Side-chain variation in an antibody Fv modelled against a RelE/ParE family toxin

The starting design was an antibody Fv modelled against a RelE/ParE family toxin from a type II toxin-antitoxin system. Nothing was measured experimentally; all structures and binding effects were computational predictions.

Target sequence: MSWAWEYAFGAEEAARTAPTAFLTEVERKAAELVRAAEAQYLQGRSHVGGDPKGGDITVPGGMFTYRIVVRAERVYVVQITHLGF

Starting design: VH: QVQLQESGPGLVKPSQTLSLTCSFSGFSLSIDGTAVGWIRQPSGKGLEWLAHISSSGTKKYNPSLKSRLTISKDTSKNQVSLKITSVTAADTAVYFCARINLLVYIPVSWGQGTLVTVSS VL: DIQMTQSTSSLSASVGDRVTITCRASQSIDDDLNWYQQKPGKAVKLLIYWANQLMSGVPSRFSGSGSGTDYTLTISSLQQEDFATYFCQQSDTLPITFGQGTKLEIK

In silico complex, binder last:
């Protein structure tokens, strides 16, 4: 089992041009989401309801959209939005 | 920027071996869960997946064609190659390479395709 | 293997029209359905993944819907650059398989 996160589905291009300080916050929060998803999998919750779809989350400097794919053991960052702070 | 470009012979005679090369940039085939694969489109027909090779070197082939296909990679050159033996007119198609996310089975980036015609 | 069927091989439409393209799987694929745009001489473009998730950078006039075996791609107000061939692909089971495509032409 190797839970990880990555930019995907077009977010890679947005990340290439976004400010480094903002990306640092996105990546830190994505790593937290990986640890949370890994803990949920170890507790056996994957069979109650459906797999989580993900959500939107705010970080210093903006926000990002993520998706959780349990069978892939991945958190995908699928959109980032830098808000200029 | 992810880019893939196919290179092939254009014309191949029946019974010979068709060789294709995919040259790519903007990603590395050393990244876990990444693959490069081949998909073809015969004239007037749908798309058909042929094969892919993963970052670990794991190869998968379309079972209907497996005996005629060989896929290989050269990670240092960012290239993936496909060979198809004993070609016939049925192998005339546009051949695409694509970067495939193997964790979710999605070809996320494609080349422009290269036409290969099998003709005497 | 899972067979993907696009019952319509071509559609004629005008700029500004709402267009719907359908795709049927031979068995349930649990929303593991992706849509692509193909233009001659250009790289194939992934538009929608997992039935209804829009790729970053794809215009919001594109949307996907459906479940089980039946899926649709909708273009809410057709633009000149949208005339292309569209095909679906399932990601549920190896080998990955594709619909034969629906060509969208100017009326």
């Amino acid at each position: 089992m190797s839970w990880a996160w990555e930019y995907a589905f077009g977010a890679e291009e947005a990340a290439r041009t976004a400010p480094t300080a903002f990306l640092t916050e996105v990546e830190r929060k994505a790593a937290e989401l990986v640890r949370a998803a890994e803990a949920q999998y170890l507790q056996g919750r994957s069979h109650v309801g459906g797999d989580p779809k993900g959500g939107d989350i705010t970080v210093p400097g903006g926000m990002f959209t993520y998706r959780i794919v349990v069978r892939a053991e991945r958190v995908y960052v699928v959109q980032i939005t830098h808000l200029g702070f | 920027q992810v880019q893939l470009q196919e290179s092939g012979p254009g014309l191949v005679k029946p019974s010979q071996t068709l060789s294709l090369t995919c040259s790519f940039s903007g990603f590395s085939l050393s990244i876990d869960g990444t693959a490069v694969g081949w998909i073809r489109q015969p004239s007037g027909k749908g798309l058909e997946w042929l094969a892919h090779i993963s970052s670990s070197g794991t190869k998968k082939y379309n079972p209907s064609l497996k005996s005629r296909l060989t896929i290989s990679k050269d990670t240092s050159k960012n290239q993936v190659s496909l060979k198809i033996t004993s070609v016939t007119a049925a192998d005339t198609a546009v051949y695409f390479c694509a970067r495939i996310n193997l964790l979710v089975y999605i070809p996320v980036s494609w080349g422009q395709g290269t036409l290969v015609t099998v003709s005497s | 293997d899972i067979q993907m069927t696009q019952s319509t091989s071509s559609l004629s439409a005008s700029v500004g029209d709402r267009v719907t393209i359908t795709c049927r799987a031979s068995q349930s694929i649990d929303d593991d359905l992706n849509w692509y745009q193909q233009k001659p001489g250009k790289a194939v473009k992934l538009l929608i993944y997992w039935a209804n998730q829009l790729m970053s950078g794809v215009p919001s006039r594109f949307s996907g819907s459906g479940s089980g075996t039946d899926y649709t791609l909708t273009i809410s107000s057709l633009q000149q650059e949208d005339f292309a061939t569209y095909f679906c692909q399932q990601s549920d089971t190896l080998p990955i398989t594709f619909g034969q495509g629906t060509k969208l032409e100017i009326k």

Numbering is sequential along each chain. The prefixes H: and L: mark the binder's heavy and light chains, and target residues carry no prefix.

The Fv sat against the helical residue Phe9 and neighbouring strands of the target. H:Ile106, L:Tyr49, L:Trp50 and L:Met55 surrounded the Phe9 ring, and L:Trp50 also lay across Arg67, Val69 and Tyr76. In CDR-H3, H:Leu103 rested on Arg74 and H:Val104 on Tyr76. Salt bridges joined H:Arg99 to Glu12 and L:Asp32 to Arg71, while L:Gln53 hydrogen-bonded to Arg67 and the L:Ser56 backbone to that of Phe9. Each round applied swaps to the baseline, meaning the best design so far.

1. The variant combining H:R99Y, H:I106K, L:W50I and L:M55W had a predicted affinity below the baseline's. It could not be placed reliably on the target. The swaps removed the charge that paired with Glu12, shrank the broad tryptophan surface over the strands, and put a lysine and a bulkier ring beside Phe9. Any of these could have been responsible.

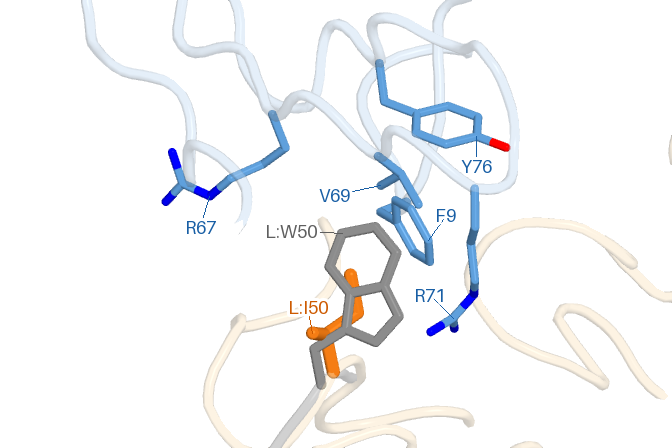
L:W50I is overlaid on the earlier pose, with the old side chain in gray, the new one in orange, and target residues including Phe9, Arg67, Val69 and Tyr76 in blue. Each close-up shows one of several predicted models, with close polar atoms joined by dashes; the description keeps to bonds found in a majority of the models.

2. With H:L103R, H:I106T, L:D32S and L:Q53R included, the binder was expected to underperform the baseline. No dependable pose emerged. The new arginines replaced residues that had touched Arg74 and Arg67, so charge repulsion was plausible. Serine also gave up the charge facing Arg71, and threonine offered Phe9 less nonpolar surface.

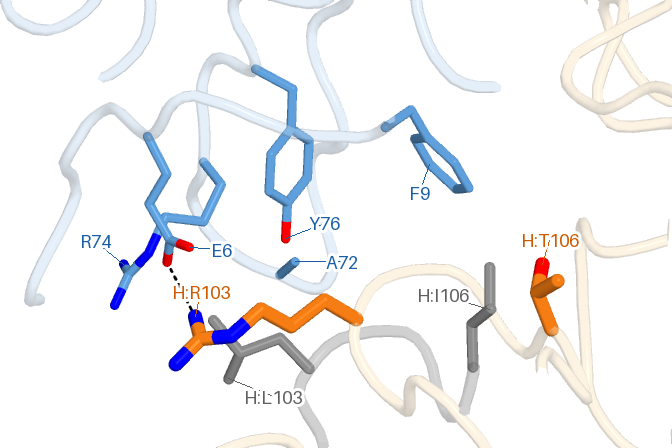
H:L103R and H:I106T are shown with target Phe9, Ala72, Arg74 and Tyr76.

3. The modelled complex suggested that H:D32E with H:V108L left binding about unchanged. Leucine packed against Phe9, which the shorter valine had only grazed, while H:Glu32 exchanged a marginal contact with Arg74 for one with Met1. The salt bridge from H:Arg99 to Glu12 disappeared, perhaps offsetting the added packing. The baseline was retained.

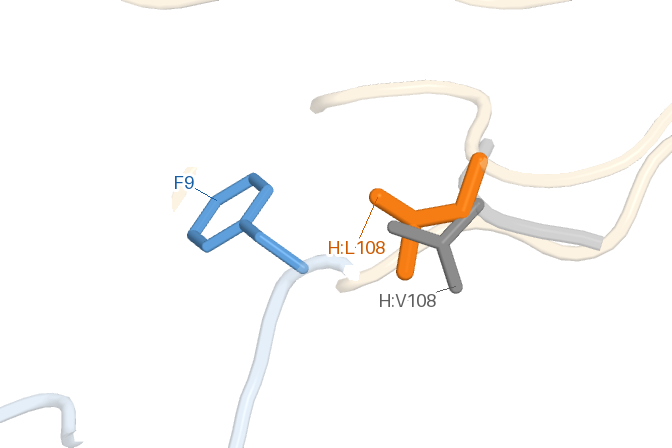
H:V108L is shown beside target Phe9.

4. The computed affinity of the L:D32F and L:Y49N variant sank below the baseline's. Its position on the target was uncertain. Phenylalanine could not reproduce the salt bridge to Arg71, and asparagine lacked the ring that had rested on Phe9, but the two possible costs could not be separated.

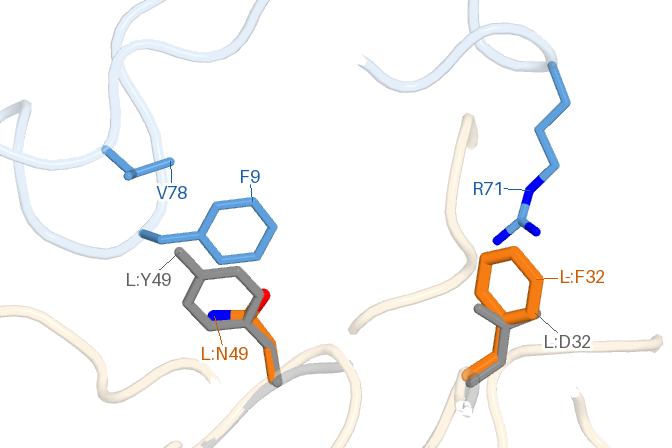
L:D32F and L:Y49N are overlaid on the earlier pose with target Phe9, Arg71 and Val78.

5. Carrying H:D32T, H:R99K, H:N101V and H:V104G, the binder was predicted to fall short of the baseline. It had no well-defined pose. H:Asp32 and H:Asn101 had only brushed the target, and lysine preserved the charge facing Glu12. Glycine removed the side chain lying on Tyr76 and may have loosened CDR-H3, making it a reasonable suspect, though it was not tested alone.

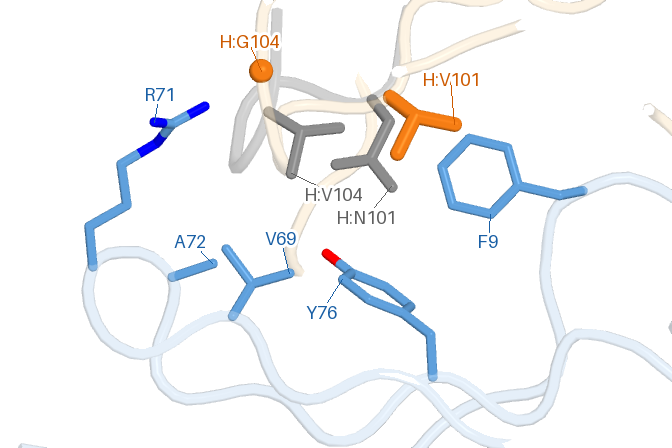
H:V104G and H:N101V are overlaid on the earlier pose near target Phe9, Val69 and Tyr76.

6. Modelling suggested that L:D32P alone loosened binding. The aspartate had formed a salt bridge with Arg71, and the variant's contacts could not be assigned with confidence. Proline offers no polar side chain to an arginine and restricts the backbone, and either property might have disturbed CDR-L1.

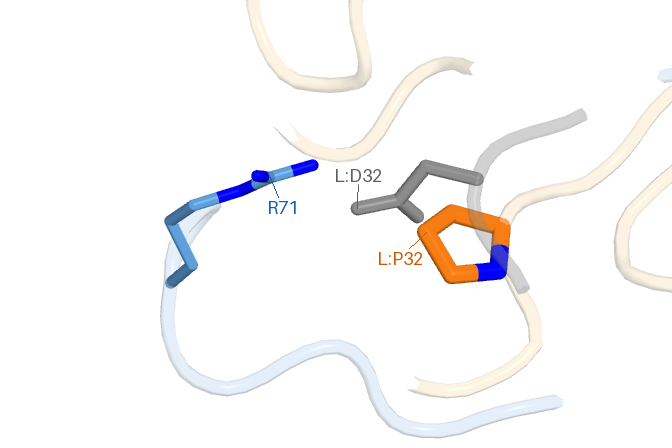
L:D32P is shown beside target Arg71.

7. The H:I31T variant's predicted affinity stayed roughly level with the baseline's. Neither isoleucine nor threonine made lasting contact with the target, which probably explained the indifference of this CDR-H1 position. The starting design remained the baseline.

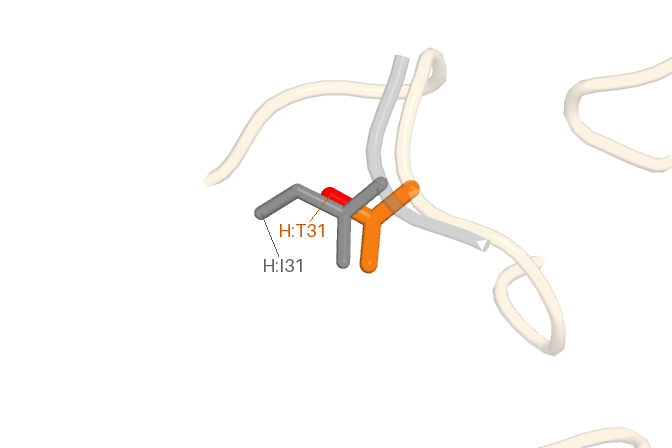
H:I31T is shown, with no target residue close enough to draw.

8. With H:L29F, H:P107I, L:D32N and L:Q53N included, the binder was expected to outbind the baseline by a wide margin. The pose shifted. L:Asn32 hydrogen-bonded to Arg67 in place of the aspartate's bridge to Arg71, and L:Asn53 lay against Val78, whereas the glutamine had bonded to Arg67. Neither heavy-chain position held steady contact before or after, although replacing a proline may have let CDR-H3 settle differently. H:Asn101 and H:Val104 now packed against Phe9, and H:Leu103 gained a backbone hydrogen bond to Arg71. The H:Arg99 bridge to Glu12 was lost, as were the contacts of L:Trp50 and L:Ser56 with Phe9. No single swap could be credited, and all four were carried forward.

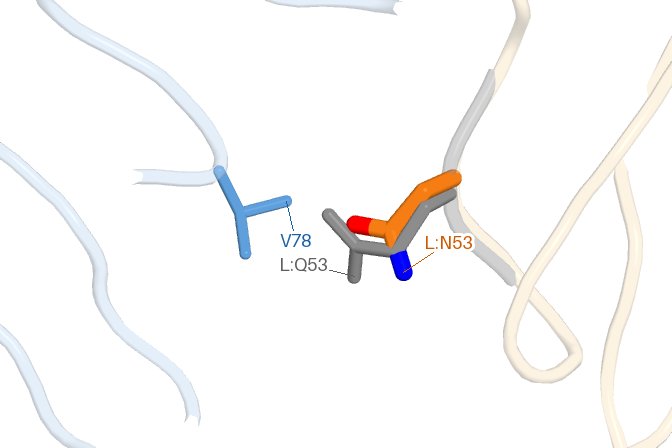
L:Q53N is shown beside target Val78, with the old binder laid onto the new pose.

9. The modelled complex indicated that L:D92Y weakened binding relative to the new baseline. This CDR-L3 residue hydrogen-bonded to Arg71 through its backbone, and tyrosine kept that bond. The contacts did not explain the decline, and the swap was dropped.

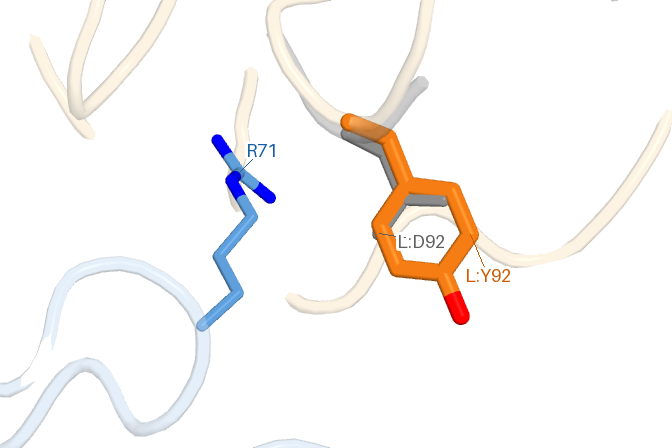
L:D92Y is shown beside target Arg71.

10. The L:D92W variant's computed affinity stayed about level with the baseline's. Tryptophan preserved the backbone bond and also packed against Arg71, but H:Leu103 and H:Tyr105 lost their hold on that arginine, and L:Asn32 its bond to Arg67. Gains and losses may have cancelled, and a negative charge did not appear essential here. The swap was not kept.

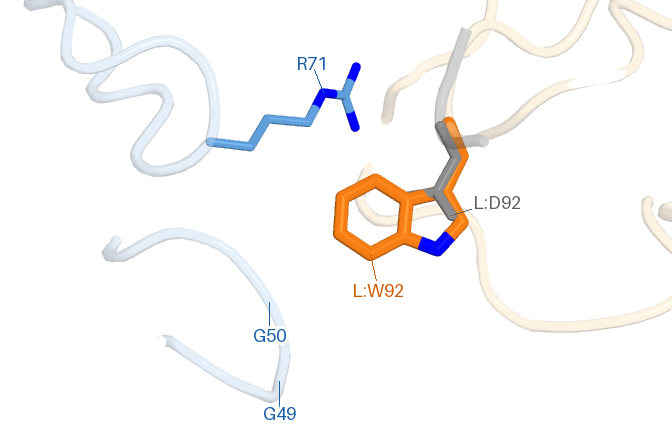
L:D92W is shown with target Gly49, Gly50 and Arg71.

11. When H:D32E and H:V108L were applied again, the binder was predicted to outbind the baseline. H:Asp32 had made no stable contact, whereas the longer glutamate formed a salt bridge with Arg74 and lay against Met1, which H:Leu103 now also touched. H:Leu108 maintained the valine's packing on Phe9. Since this pair had been neutral in round 3, the shifted pose had plausibly brought Arg74 within the glutamate's reach, though the swaps were never separated. Both joined the baseline.

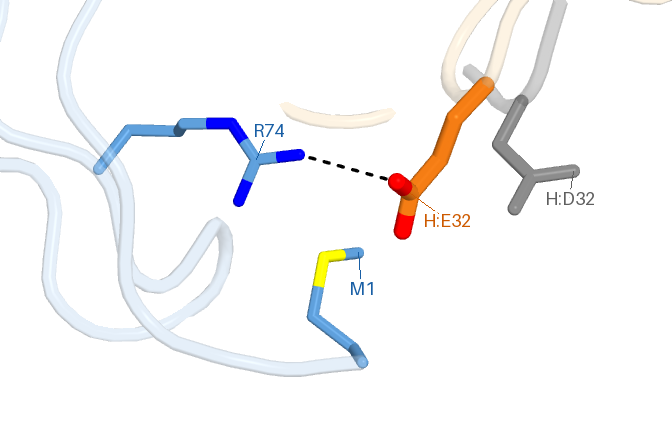
H:D32E is shown with target Met1 and Arg74.

12. Modelling suggested that H:L103W, H:Y105W, H:L108N and L:D31W together loosened binding greatly. The heavy-chain replacements kept their partners: Met1, Arg71 and Ala72 for H:Trp103, Arg71 for H:Trp105, and Phe9 for H:Asn108. L:Trp31 reached Lys53, whereas the aspartate had skimmed Arg67. Elsewhere, H:Glu32 lost its bridge to Arg74, H:Val104 left Phe9, and L:Tyr49 no longer packed against Gly10. The bulky rings may have displaced their neighbours, and a polar amide probably suited Phe9 less well than leucine. None was retained.

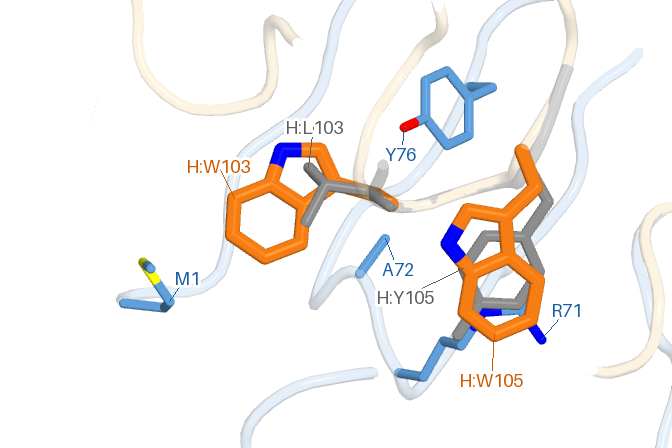
H:L103W and H:Y105W are shown with target Met1, Arg71, Ala72 and Tyr76.

13. The H:L102D variant's predicted affinity rose above the baseline's. Neither residue touched the target consistently, so direct contacts did not account for the gain. An acidic group in CDR-H3 might have complemented the arginine-rich site at a distance, or favoured a useful loop shape. The swap was carried forward.

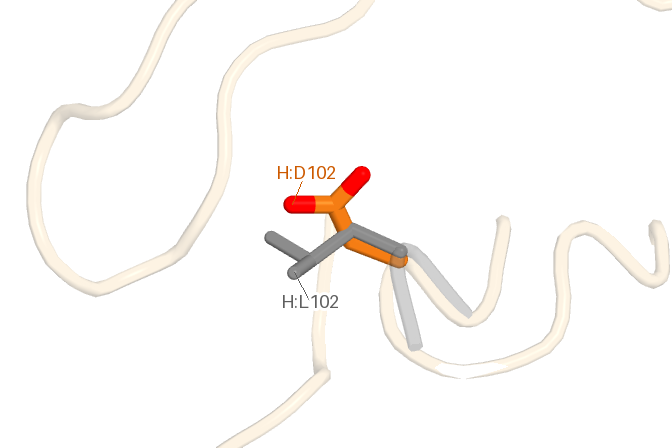
H:L102D is shown, with no target residue near enough to appear.

14. With H:L108K and L:N32D included, the binder was expected to underperform the baseline. L:Asp32 turned the hydrogen bond to Arg67 into a salt bridge, and H:Lys108 still lay against Phe9, but L:Ser56 lost its bond to the Gly10 backbone. Placing a charge in the nonpolar surroundings of Phe9 may have cost more than the bridge returned, although neither swap was isolated. Both were discarded.

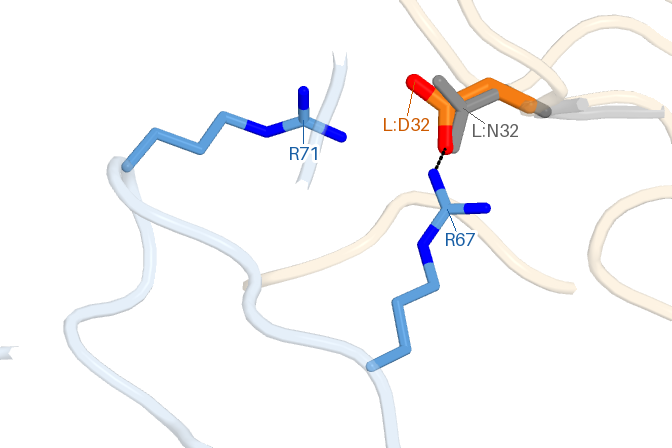
L:N32D is shown with target Arg67 and Arg71.

15. The modelled complex suggested that L:Y49S loosened binding. This framework tyrosine had covered Ala8, Phe9 and Gly10 and hydrogen-bonded to the Gly10 backbone, while serine scarcely reached Phe9. Nearby, L:Trp50 and L:Asn53 gained contacts with Phe9, and L:Asp31 bridged to Arg67. However, the links from L:Asn32 to Arg67, L:Trp50 to Val69 and L:Ser56 to Gly10 were lost. The rearrangement apparently could not replace the ring and its hydroxyl, and tyrosine stayed.

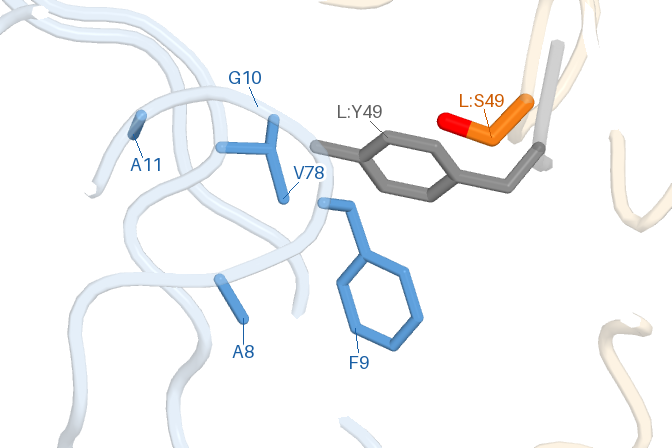
L:Y49S is shown with target Ala8, Phe9, Gly10, Ala11 and Val78.

16. The H:L108Y variant's computed affinity sank far below the baseline's. Tyrosine packed against Phe9 as leucine had, but H:Val104 lost contact with that ring, and L:Ser56 exchanged its bond to the Gly10 backbone for one to Glu13. The larger, more rigid side chain probably crowded the cluster around Phe9, and leucine was retained.

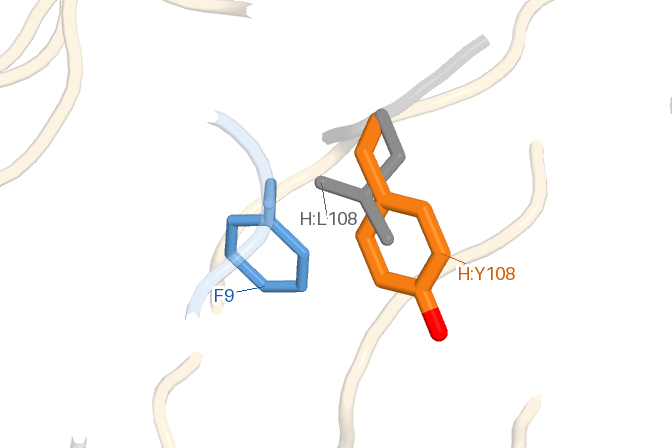
H:L108Y is shown beside target Phe9.

The best design overall was that of round 13, carrying H:L29F, H:D32E, H:L102D, H:P107I, H:V108L, L:D32N and L:Q53N. Its predicted binding was far better than that of the starting design, and its interface was modelled with confidence.

Final design: VH: QVQLQESGPGLVKPSQTLSLTCSFSGFSFSIEGTAVGWIRQPSGKGLEWLAHISSSGTKKYNPSLKSRLTISKDTSKNQVSLKITSVTAADTAVYFCARINDLVYIILSWGQGTLVTVSS VL: DIQMTQSTSSLSASVGDRVTITCRASQSIDDNLNWYQQKPGKAVKLLIYWANNLMSGVPSRFSGSGSGTDYTLTISSLQQEDFATYFCQQSDTLPITFGQGTKLEIK

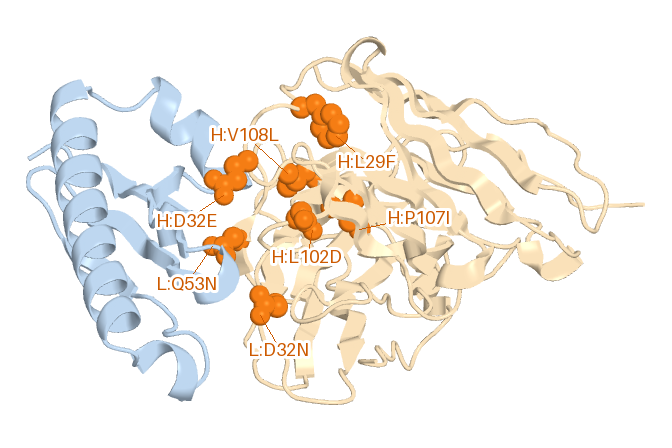
The whole final complex is shown with the target in pale blue, the binder in pale orange, and side chains that differ from the start as orange spheres.

The predictions favoured a binder that enclosed target Phe9 with closely fitting, mostly nonpolar side chains. H:Val104, H:Ile106, H:Leu108, L:Tyr49 and L:Met55 did this, joined by H:Asn101. A medium aliphatic residue suited H:108, where tyrosine was strongly disfavoured and asparagine and lysine appeared only in poorer combinations. Tyrosine was preferred to serine at L:49, where it also bonded to the Gly10 backbone. Beside it, the broad ring of L:Trp50 covered Arg67, Val69, Tyr76 and Val78, with L:Asn53 also resting on Val78.

Around the target's arginines, the favoured design supplied polar partners of suitable reach: glutamate at H:32 for Arg74, and asparagine at L:32 and the L:Asp30 backbone for Arg67. Arg71 was held by the backbones of H:Leu103, L:Ser91 and L:Asp92 and by packing from H:Tyr105. Aspartate was also preferred to leucine at H:102, without steady contact. The predictions went against proline at L:32, tyrosine at L:92, and combinations that added positive charge, crowded the loops with tryptophans or stripped side chains from the packing around Phe9 and Tyr76.